Mutations in a minibinder modelled against a Verrucomicrobiae phosphoesterase

The starting design was a 65-residue minibinder that set four strands and a helix against a phosphoesterase from Verrucomicrobiae. All structures and binding outcomes here were computed, and none was measured experimentally.

Target sequence, possibly one domain of the protein: MPRVGLISDTHGHLDPQVLGHFTGVDHIVHAGDIGWPGVLLELEALAPVTAVSGNTDVHPTWRETELVRLHDRVLLIHHIVEPHRLKPDLQRRILRDRPDVVVFGHTHATFCEVIDGVMYVNPGSAGRARFGQSRTIALLHWETGTTELDVEFIELGR

Starting design: QEYAIIRDRGEFVRIVLDGGDVRLLFFRSDDDDDADDAELVRRITFEATPAQMRFLRRLVRAARQ

Folding the sequences together gives this model.
């Protein structure tokens, strides 16, 4: 059973709880606003990481959009997405690349909805608590050879 | 073999890549300019897959610039 860790908006802080929750995943996706590369280095020790730049990242190492195939699924990662009002360039990219899942961030709010056959997932913000915001990550998992995709959101507290 | 140091606000990580082996040494210092006072706060070692190594080499090269 493929299992993928989804995390976003760490803003330079990786909660140690994340390491426990992501133990045993096949891959980790960071949907942007990373803060500093140390976050990704800790995650990389658990599993291969795919990461995109967010609007607050100043480091030019990461692309704005990444496409990754994991087992029998294709994931597109892009930080700023409005699932019900896609920007034309992103809409064209999604139509061209036909991902099963779009992973995004930015809003610091969890989201999971299937629109036109594509699952849009925002794992929420995993960084330090701000303005009473919930802190979350997600696990994406599925059975190969099926069409079902499952998302579990995990509260980090505080 | 290959190594780099990445800094952020009194923290830094030394990344050491040796063949397929990776060492990450995380340090914290109360003195911004004195690495001699830095305290090792985490050490992570692992054997990297080819995909992990490609990611790490890209990051190391960016840090050297």
């Amino acid at each position: 059973m493929p299992r993928v860790g989804l995390i976003s908006d760490t803003h330079g802080h990786l909660d140690p709880q994340v390491l426990g929750h992501f133990t045993g995943v096949d891959h980790i996706v960071h949907a942007g606003d990373i803060g500093w590369p140390g976050v990704l280095l800790e995650l990389e020790a658990l599993a291969p990481v795919t990461a995109v730049s967010g609007n607050t990242d100043v480091h030019p190492t990461w692309r704005e959009t990444e496409l990754v195939r994991l087992h029998d699924r294709v994931l597109l990662i892009h930080h700023i997405v409005e699932p019900h009002r896609l920007k034309p360039d992103l809409q064209r990219r999604i139509l061209r690349d036909r991902p099963d899942v779009v992973v995004f961030g930015h809003t610091h709010a969890t989201f999971c909805e299937v629109i036109d056959g594509v699952m849009y997932v925002n794992p929420g913000s995993a960084g330090r608590a701000r303005f009473g915001q919930s802190r979350t990550i997600a696990l994406l998992h599925w059975e190969t050879g099926t069409t079902e995709l499952d998302v579990e959101f995990i509260e980090l507290g505080r | 073999q290959e190594y780099a140091i990445i800094r952020d606000r009194g923290e830094f990580v030394r990344i050491v890549l040796d063949g397929g082996d990776v060492r990450l040494l995380f340090f914290r210092s109360d003195d911004d300019d004195d690495a001699d006072d830095a305290e090792l706060v985490r050490r992570i070692t692992f054997e990297a897959t080819p995909a992990q190594m490609r990611f790490l080499r890209r990051l190391v090269r960016a840090a050297r610039q």

The binder's strands covered a target loop and the helix following it. Binder Ile6, Asp8, Val13 and Phe26 lay against target Trp36, while Val13, Ile15 and Leu24 surrounded target Leu41. Binder Arg42 formed a salt bridge with target Glu42. From the binder's helix, Gln52 and Phe55 met target Glu44, and Leu59 met target Pro37 and Leu41. All mutations below are in the binder. Each mutant was compared with the parent sequence, meaning the best design up to that point.

1. Ile15Met + Leu24Arg changed residues on the second and third strands that both rested on target Leu41. The pair was predicted to impair binding greatly, and no reliable pose emerged. A charged arginine probably suited this nonpolar patch poorly, although the methionine may have contributed.

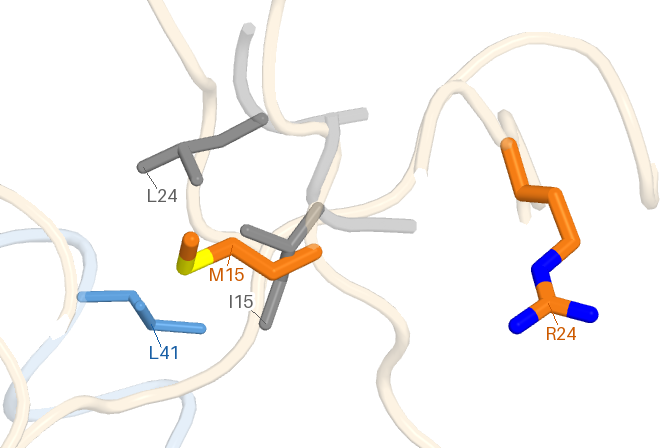
Ile15Met + Leu24Arg overlaid on the parent's pose near target Leu41, with old side chains gray, new ones orange and target residues blue. Here and below, any dashes link polar atoms that lie close in one sampled model; the description keeps to bonds found in a majority of the models.

2. Gln52His + Leu56Thr altered the helix, where Gln52 hydrogen-bonded to the backbone of target Glu44 and touched Pro48, and Leu56 grazed target Leu41 and Glu44. The mutant was inferior by the score, and its placement was uncertain. Histidine may have missed the hydrogen bond, or the β-branched threonine may have unsettled the helix.

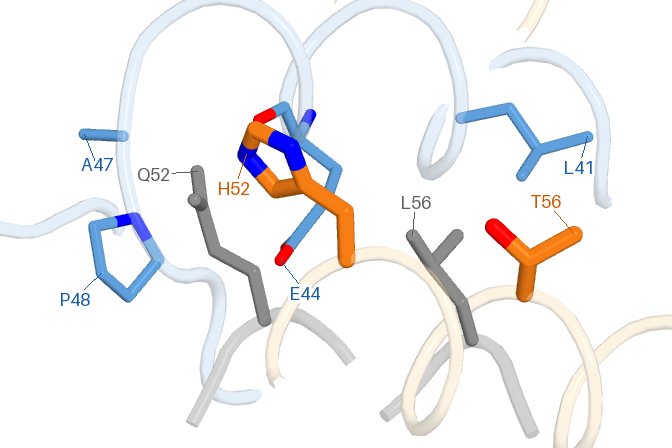
Gln52His + Leu56Thr beside target Leu41, Glu44, Ala47 and Pro48.

3. Asp8Gln + Leu59Met replaced a first-strand residue lying on target Trp36 and a helix residue lying on target Pro37 and Leu41. This was predicted to improve binding, and the mutant became the parent sequence. Both positions kept their contacts, and Met59 also reached target Trp62. Methionine's longer reach or the removal of a charge beside Trp36 could account for the gain.

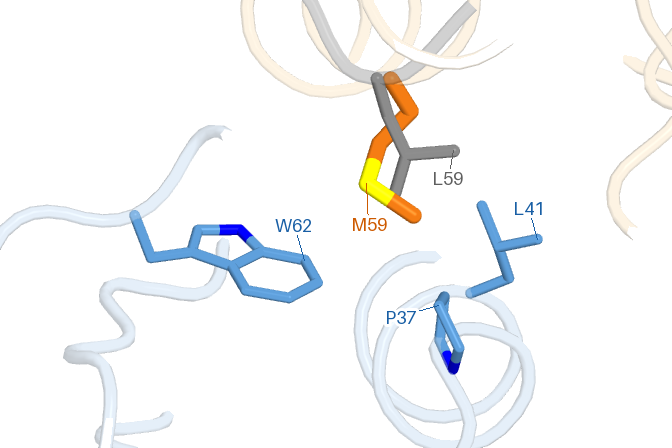
Leu59Met with target Pro37, Leu41 and Trp62.

4. In Arg42Val + Phe55Leu, the arginine had paired with target Glu42 and the phenylalanine had covered target Leu40 and Glu44. The calculation strongly disfavored the mutant and gave no dependable pose. Valine could not form the salt bridge, a plausible cost that was not separated from the change at position 55.

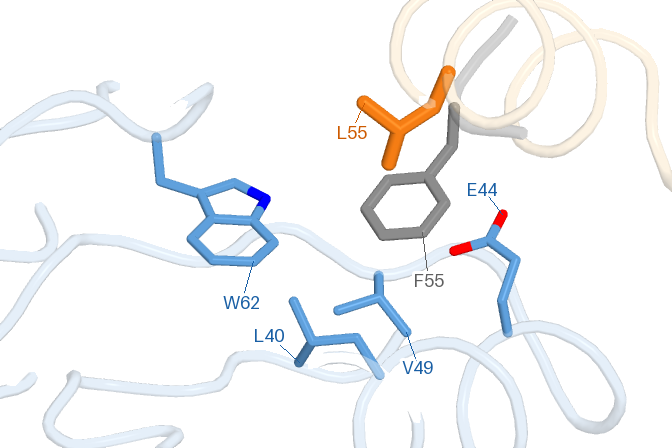
Phe55Leu overlaid on the parent's pose near target Leu40, Glu44, Val49 and Trp62.

5. Gln8Asp + Phe55Glu put acids at positions that touched target Trp36 and target Leu40 and Glu44, respectively. Binding was predicted to weaken sharply, with no convincing placement. Asp8 had been compatible with a bound pose in the starting design, so repulsion between the new glutamate and target Glu44 seemed the likelier cause.

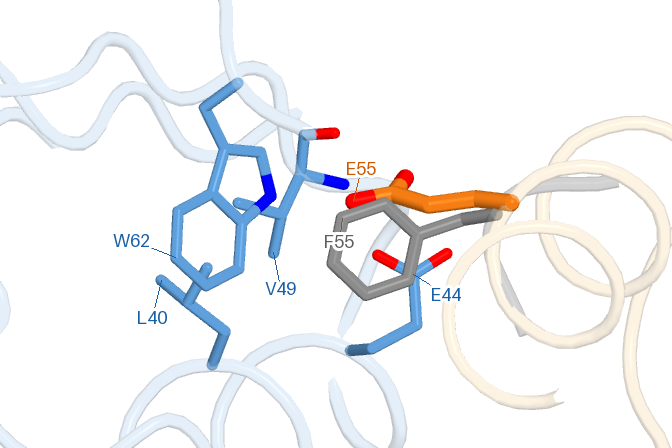
Phe55Glu overlaid on the parent's pose near target Leu40, Glu44, Val49 and Trp62.

6. Glu11Tyr + Val13Met modified the second strand, where Glu11 brushed target Trp36 and Val13 contacted both Trp36 and Leu41. The mutant was far inferior by the score and could not be placed with confidence. The larger side chains may have crowded the area around Trp36.

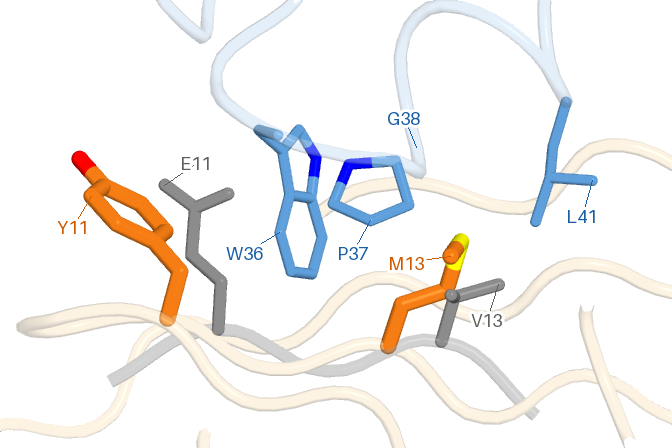
Glu11Tyr + Val13Met near target Trp36, Pro37, Gly38 and Leu41.

7. Phe55His exchanged the ring lying on target Leu40 and Glu44 for a smaller, polar one. The mutation was predicted to strengthen binding and was carried forward. His55 hydrogen-bonded to target Glu44, Trp62 and the backbone of Val49, and also packed against Val49. Elsewhere, binder Gln8 gained a hydrogen bond to the backbone of target Gly12, while Met59 left target Pro37. Histidine probably helped by satisfying polar groups that phenylalanine could only cover.

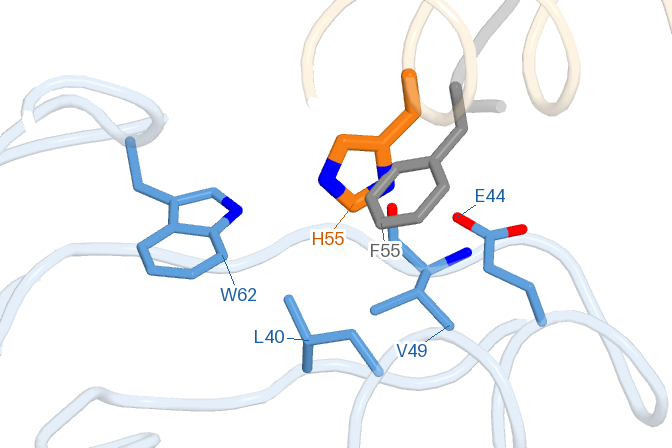
Phe55His with target Leu40, Glu44, Val49 and Trp62.

8. Gln8Glu + Phe12His changed the glutamine that bonded to target Gly12 and lay on Trp36, along with a phenylalanine at the fringe of Trp36. The calculation disfavored the pair. Both new residues stayed near Trp36, but the Gly12 hydrogen bond disappeared, probably because glutamate lacks the amide needed to donate to a backbone carbonyl.

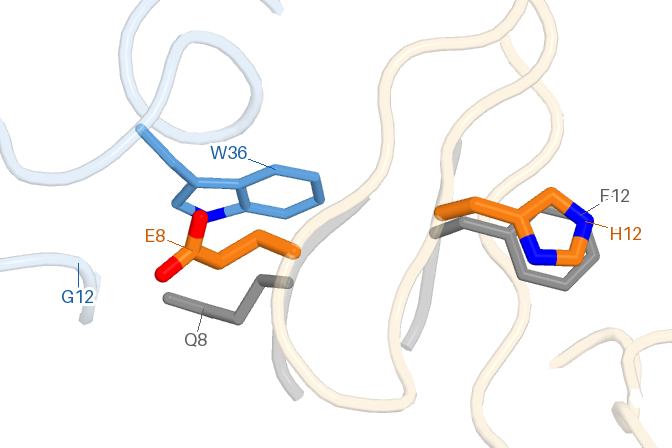
Gln8Glu + Phe12His beside target Gly12 and Trp36.

9. Phe12Lys + Ile44Leu involved two marginal contacts, with target Trp36 and Ala45, respectively. The combination was predicted to be highly damaging. Lys12 made no lasting contact, whereas Leu44 packed against target Glu42 and Ala45. Binder Gln8 and Gln52 lost hydrogen bonds to target Gly12 and Glu44, though binder Glu11 gained one to target Trp36. The added packing may have come with an unfavorable shift of the interface.

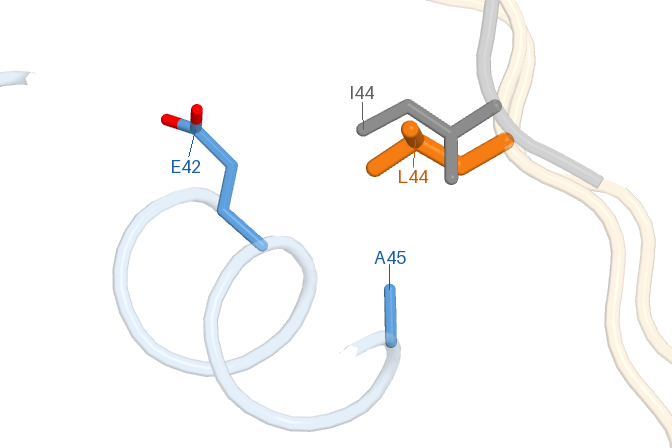
Ile44Leu with target Glu42 and Ala45.

10. Val13Trp + Ile44Trp enlarged one strand residue touching target Trp36 and Leu41 and another skimming target Ala45. Binding was predicted to be severely impaired, and no trustworthy pose was found. There was probably too little room for one or both indole rings.

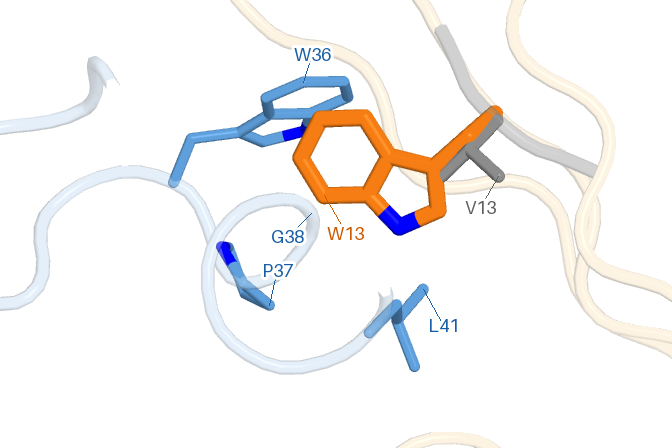
Val13Trp overlaid on the parent's pose near target Trp36, Pro37, Gly38 and Leu41.

11. Leu24Phe + Arg42His altered a contact with target Leu41 and the salt bridge to target Glu42. The mutant was heavily disfavored by the calculation, which left its position unresolved. Histidine, shorter and mostly uncharged, was unlikely to replace arginine, and phenylalanine may have been too bulky beside Leu41.

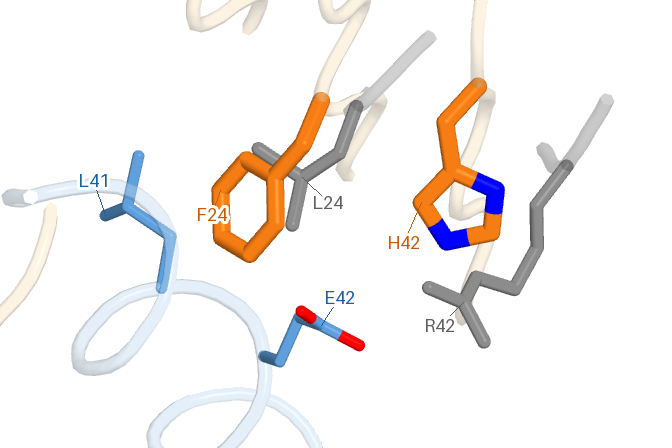
Leu24Phe + Arg42His near target Leu41 and Glu42.

12. In Ile6Val + Ala51Met, the isoleucine had packed on target Trp36 and Pro37 and made a backbone hydrogen bond to Trp36, while the helix alanine had no regular partner. The mutant was superior by the score and became the parent sequence. Val6 kept the packing, though not the hydrogen bond, and Met51 reached target Pro48. Binder Ile44 also settled against target Glu42. The new nonpolar contact at Pro48 was a plausible benefit, but neither mutation was tested alone.

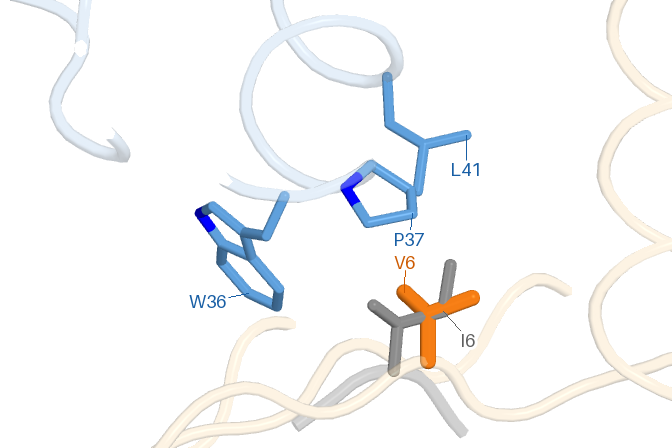
Ile6Val with target Trp36, Pro37 and Leu41.

13. Leu25Thr + His55Phe changed a third-strand residue without steady target contact and the histidine that bonded to target Glu44 and the Val49 backbone. This was predicted to weaken binding greatly. Phe55 lay on target Leu40 and Glu44 without those hydrogen bonds, which likely explained much of the loss. Thr25 remained out of contact.

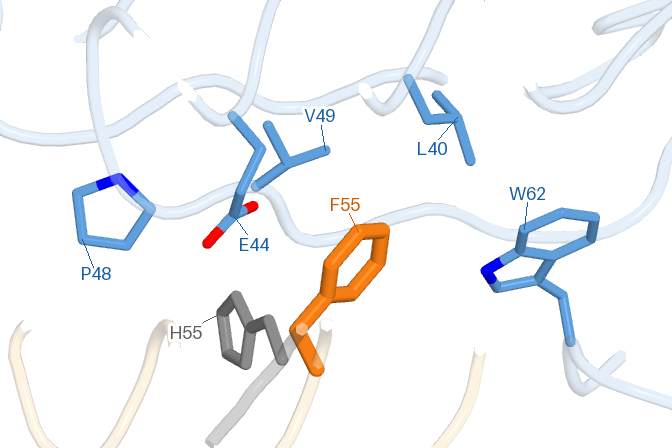
His55Phe with target Leu40, Glu44, Pro48, Val49 and Trp62.

14. Asp36Ser + His55Phe combined the same helix mutation with one in a binder loop that had no consistent target contact. The result was far inferior by the score. Phe55 touched target Leu40, Glu44 and Val49 but formed no hydrogen bonds, and Ser36 found no partner. Two similar losses with different accompanying mutations pointed to the removal of histidine as the cause.

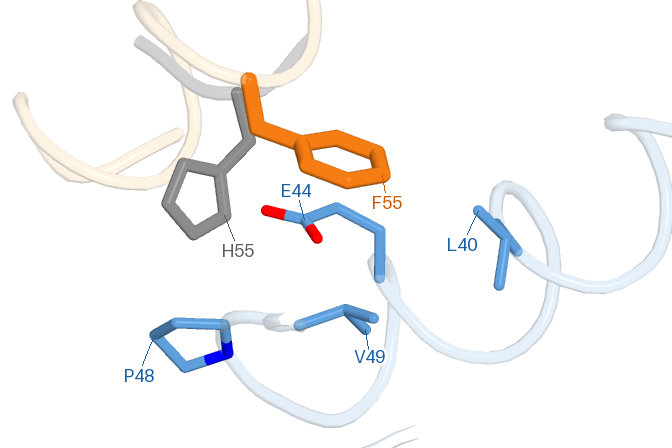
His55Phe with target Leu40, Glu44, Pro48 and Val49.

15. Leu56Pro replaced a helix residue resting on target Glu44. It was predicted to be very damaging and yielded no credible pose. Proline lacks a backbone NH and probably distorted the helix carrying binder Gln52, His55 and Met59.

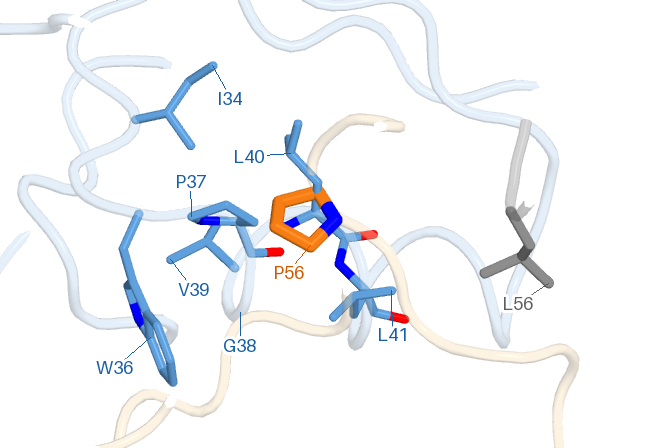
Leu56Pro overlaid on the parent's pose near target Trp36, Pro37, Leu40 and Leu41.

16. Ile44Leu alone changed the branching of a fourth-strand residue that now touched target Glu42. The calculation strongly disfavored it. Leu44 kept that contact, but binder Leu56 and Met59 left target Glu44, and His55 left target Pro48, while new contacts formed elsewhere. These exchanges did not clearly explain so large a loss, although β-branched isoleucine may support the strand better.

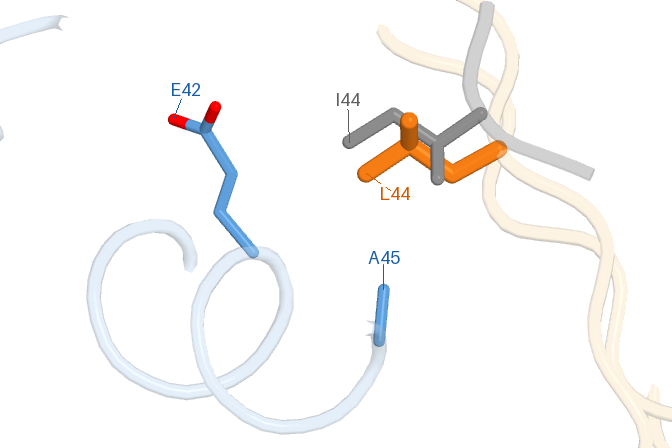
Ile44Leu beside target Glu42 and Ala45.

17. Gln8Asp + His55Ala shortened the side chain on target Trp36 and the one contacting target Glu44, Pro48 and Val49. The pair was predicted to impair binding. Asp8 had no stable contact, and Ala55 only grazed Glu44. Binder Val6 lost target Trp36 and Pro37, while Ile5 and Arg7 picked up target Pro37 and Gly12, respectively. The first strand had apparently shifted without making up for the missing hydrogen bonds.

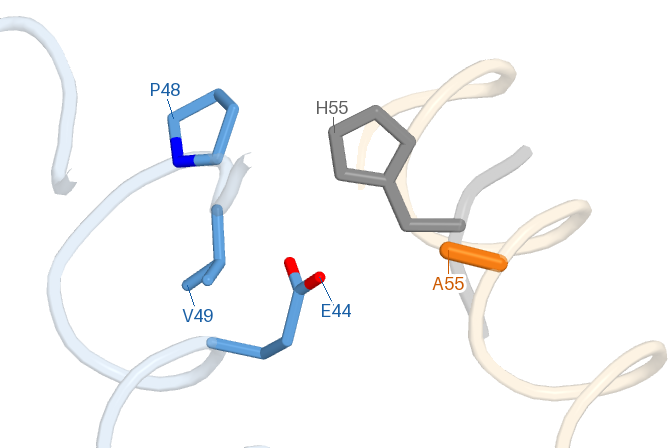
His55Ala with target Glu44, Pro48 and Val49.

18. Gln8Leu + Phe12Tyr changed one residue lying on target Trp36 and another at its edge. The mutant was much inferior by the score, with no well-defined pose. Position 8 may have needed a polar tip, but the tyrosine's part could not be distinguished.

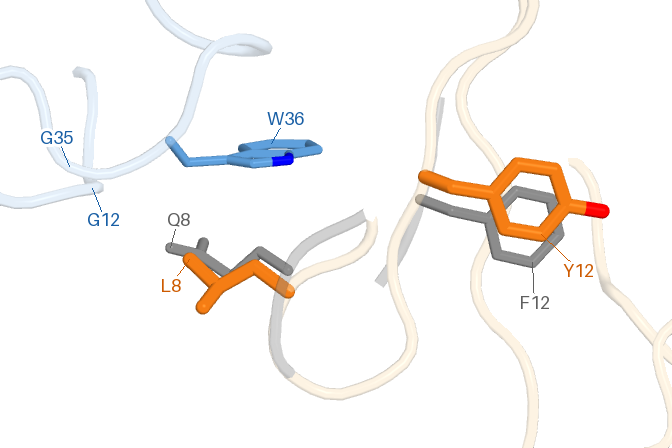
Gln8Leu + Phe12Tyr near target Gly12, Gly35 and Trp36.

The best design overall was mutant 12, which carried Ile6Val + Asp8Gln + Ala51Met + Phe55His + Leu59Met. It was predicted to bind far better than the starting design, and its interface was modelled with confidence.

Final design: QEYAIVRQRGEFVRIVLDGGDVRLLFFRSDDDDDADDAELVRRITFEATPMQMRHLRRMVRAARQ

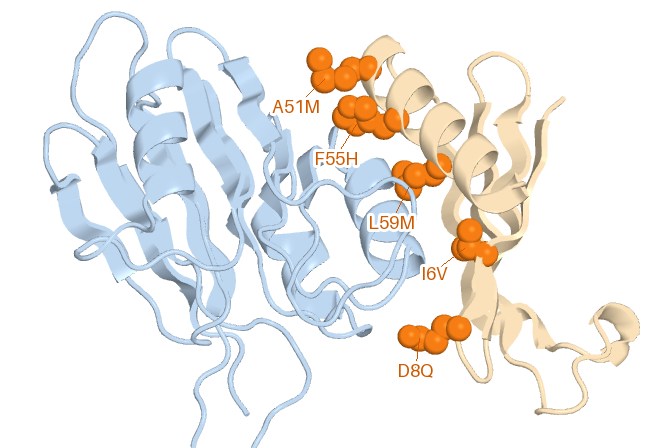
The whole final complex, with the target pale blue, the binder pale orange and side chains that differ from the start as orange spheres.

The predictions favored covering target Trp36, Pro37 and Leu41 with moderately sized nonpolar side chains, supplied by binder Val6, Val13, Ile15, Leu24 and Met59, with a neutral Gln8 alongside Trp36. At target Glu42, they favored a salt bridge from binder Arg42, flanked by Phe26 and a β-branched Ile44. Around target Glu44 and Val49, they favored hydrogen bonding from the binder's helix. His55 had the clearest support, accompanied by Gln52 bonding to the Glu44 backbone and Met51 resting on target Pro48.

The calculations argued most directly against proline at binder position 56, leucine at 44 and phenylalanine in place of His55. Evidence from paired mutations, which was less certain, also argued against bulk at 13, bulk or charge at 24, acids at 8 or 55, and loss of the arginine at 42.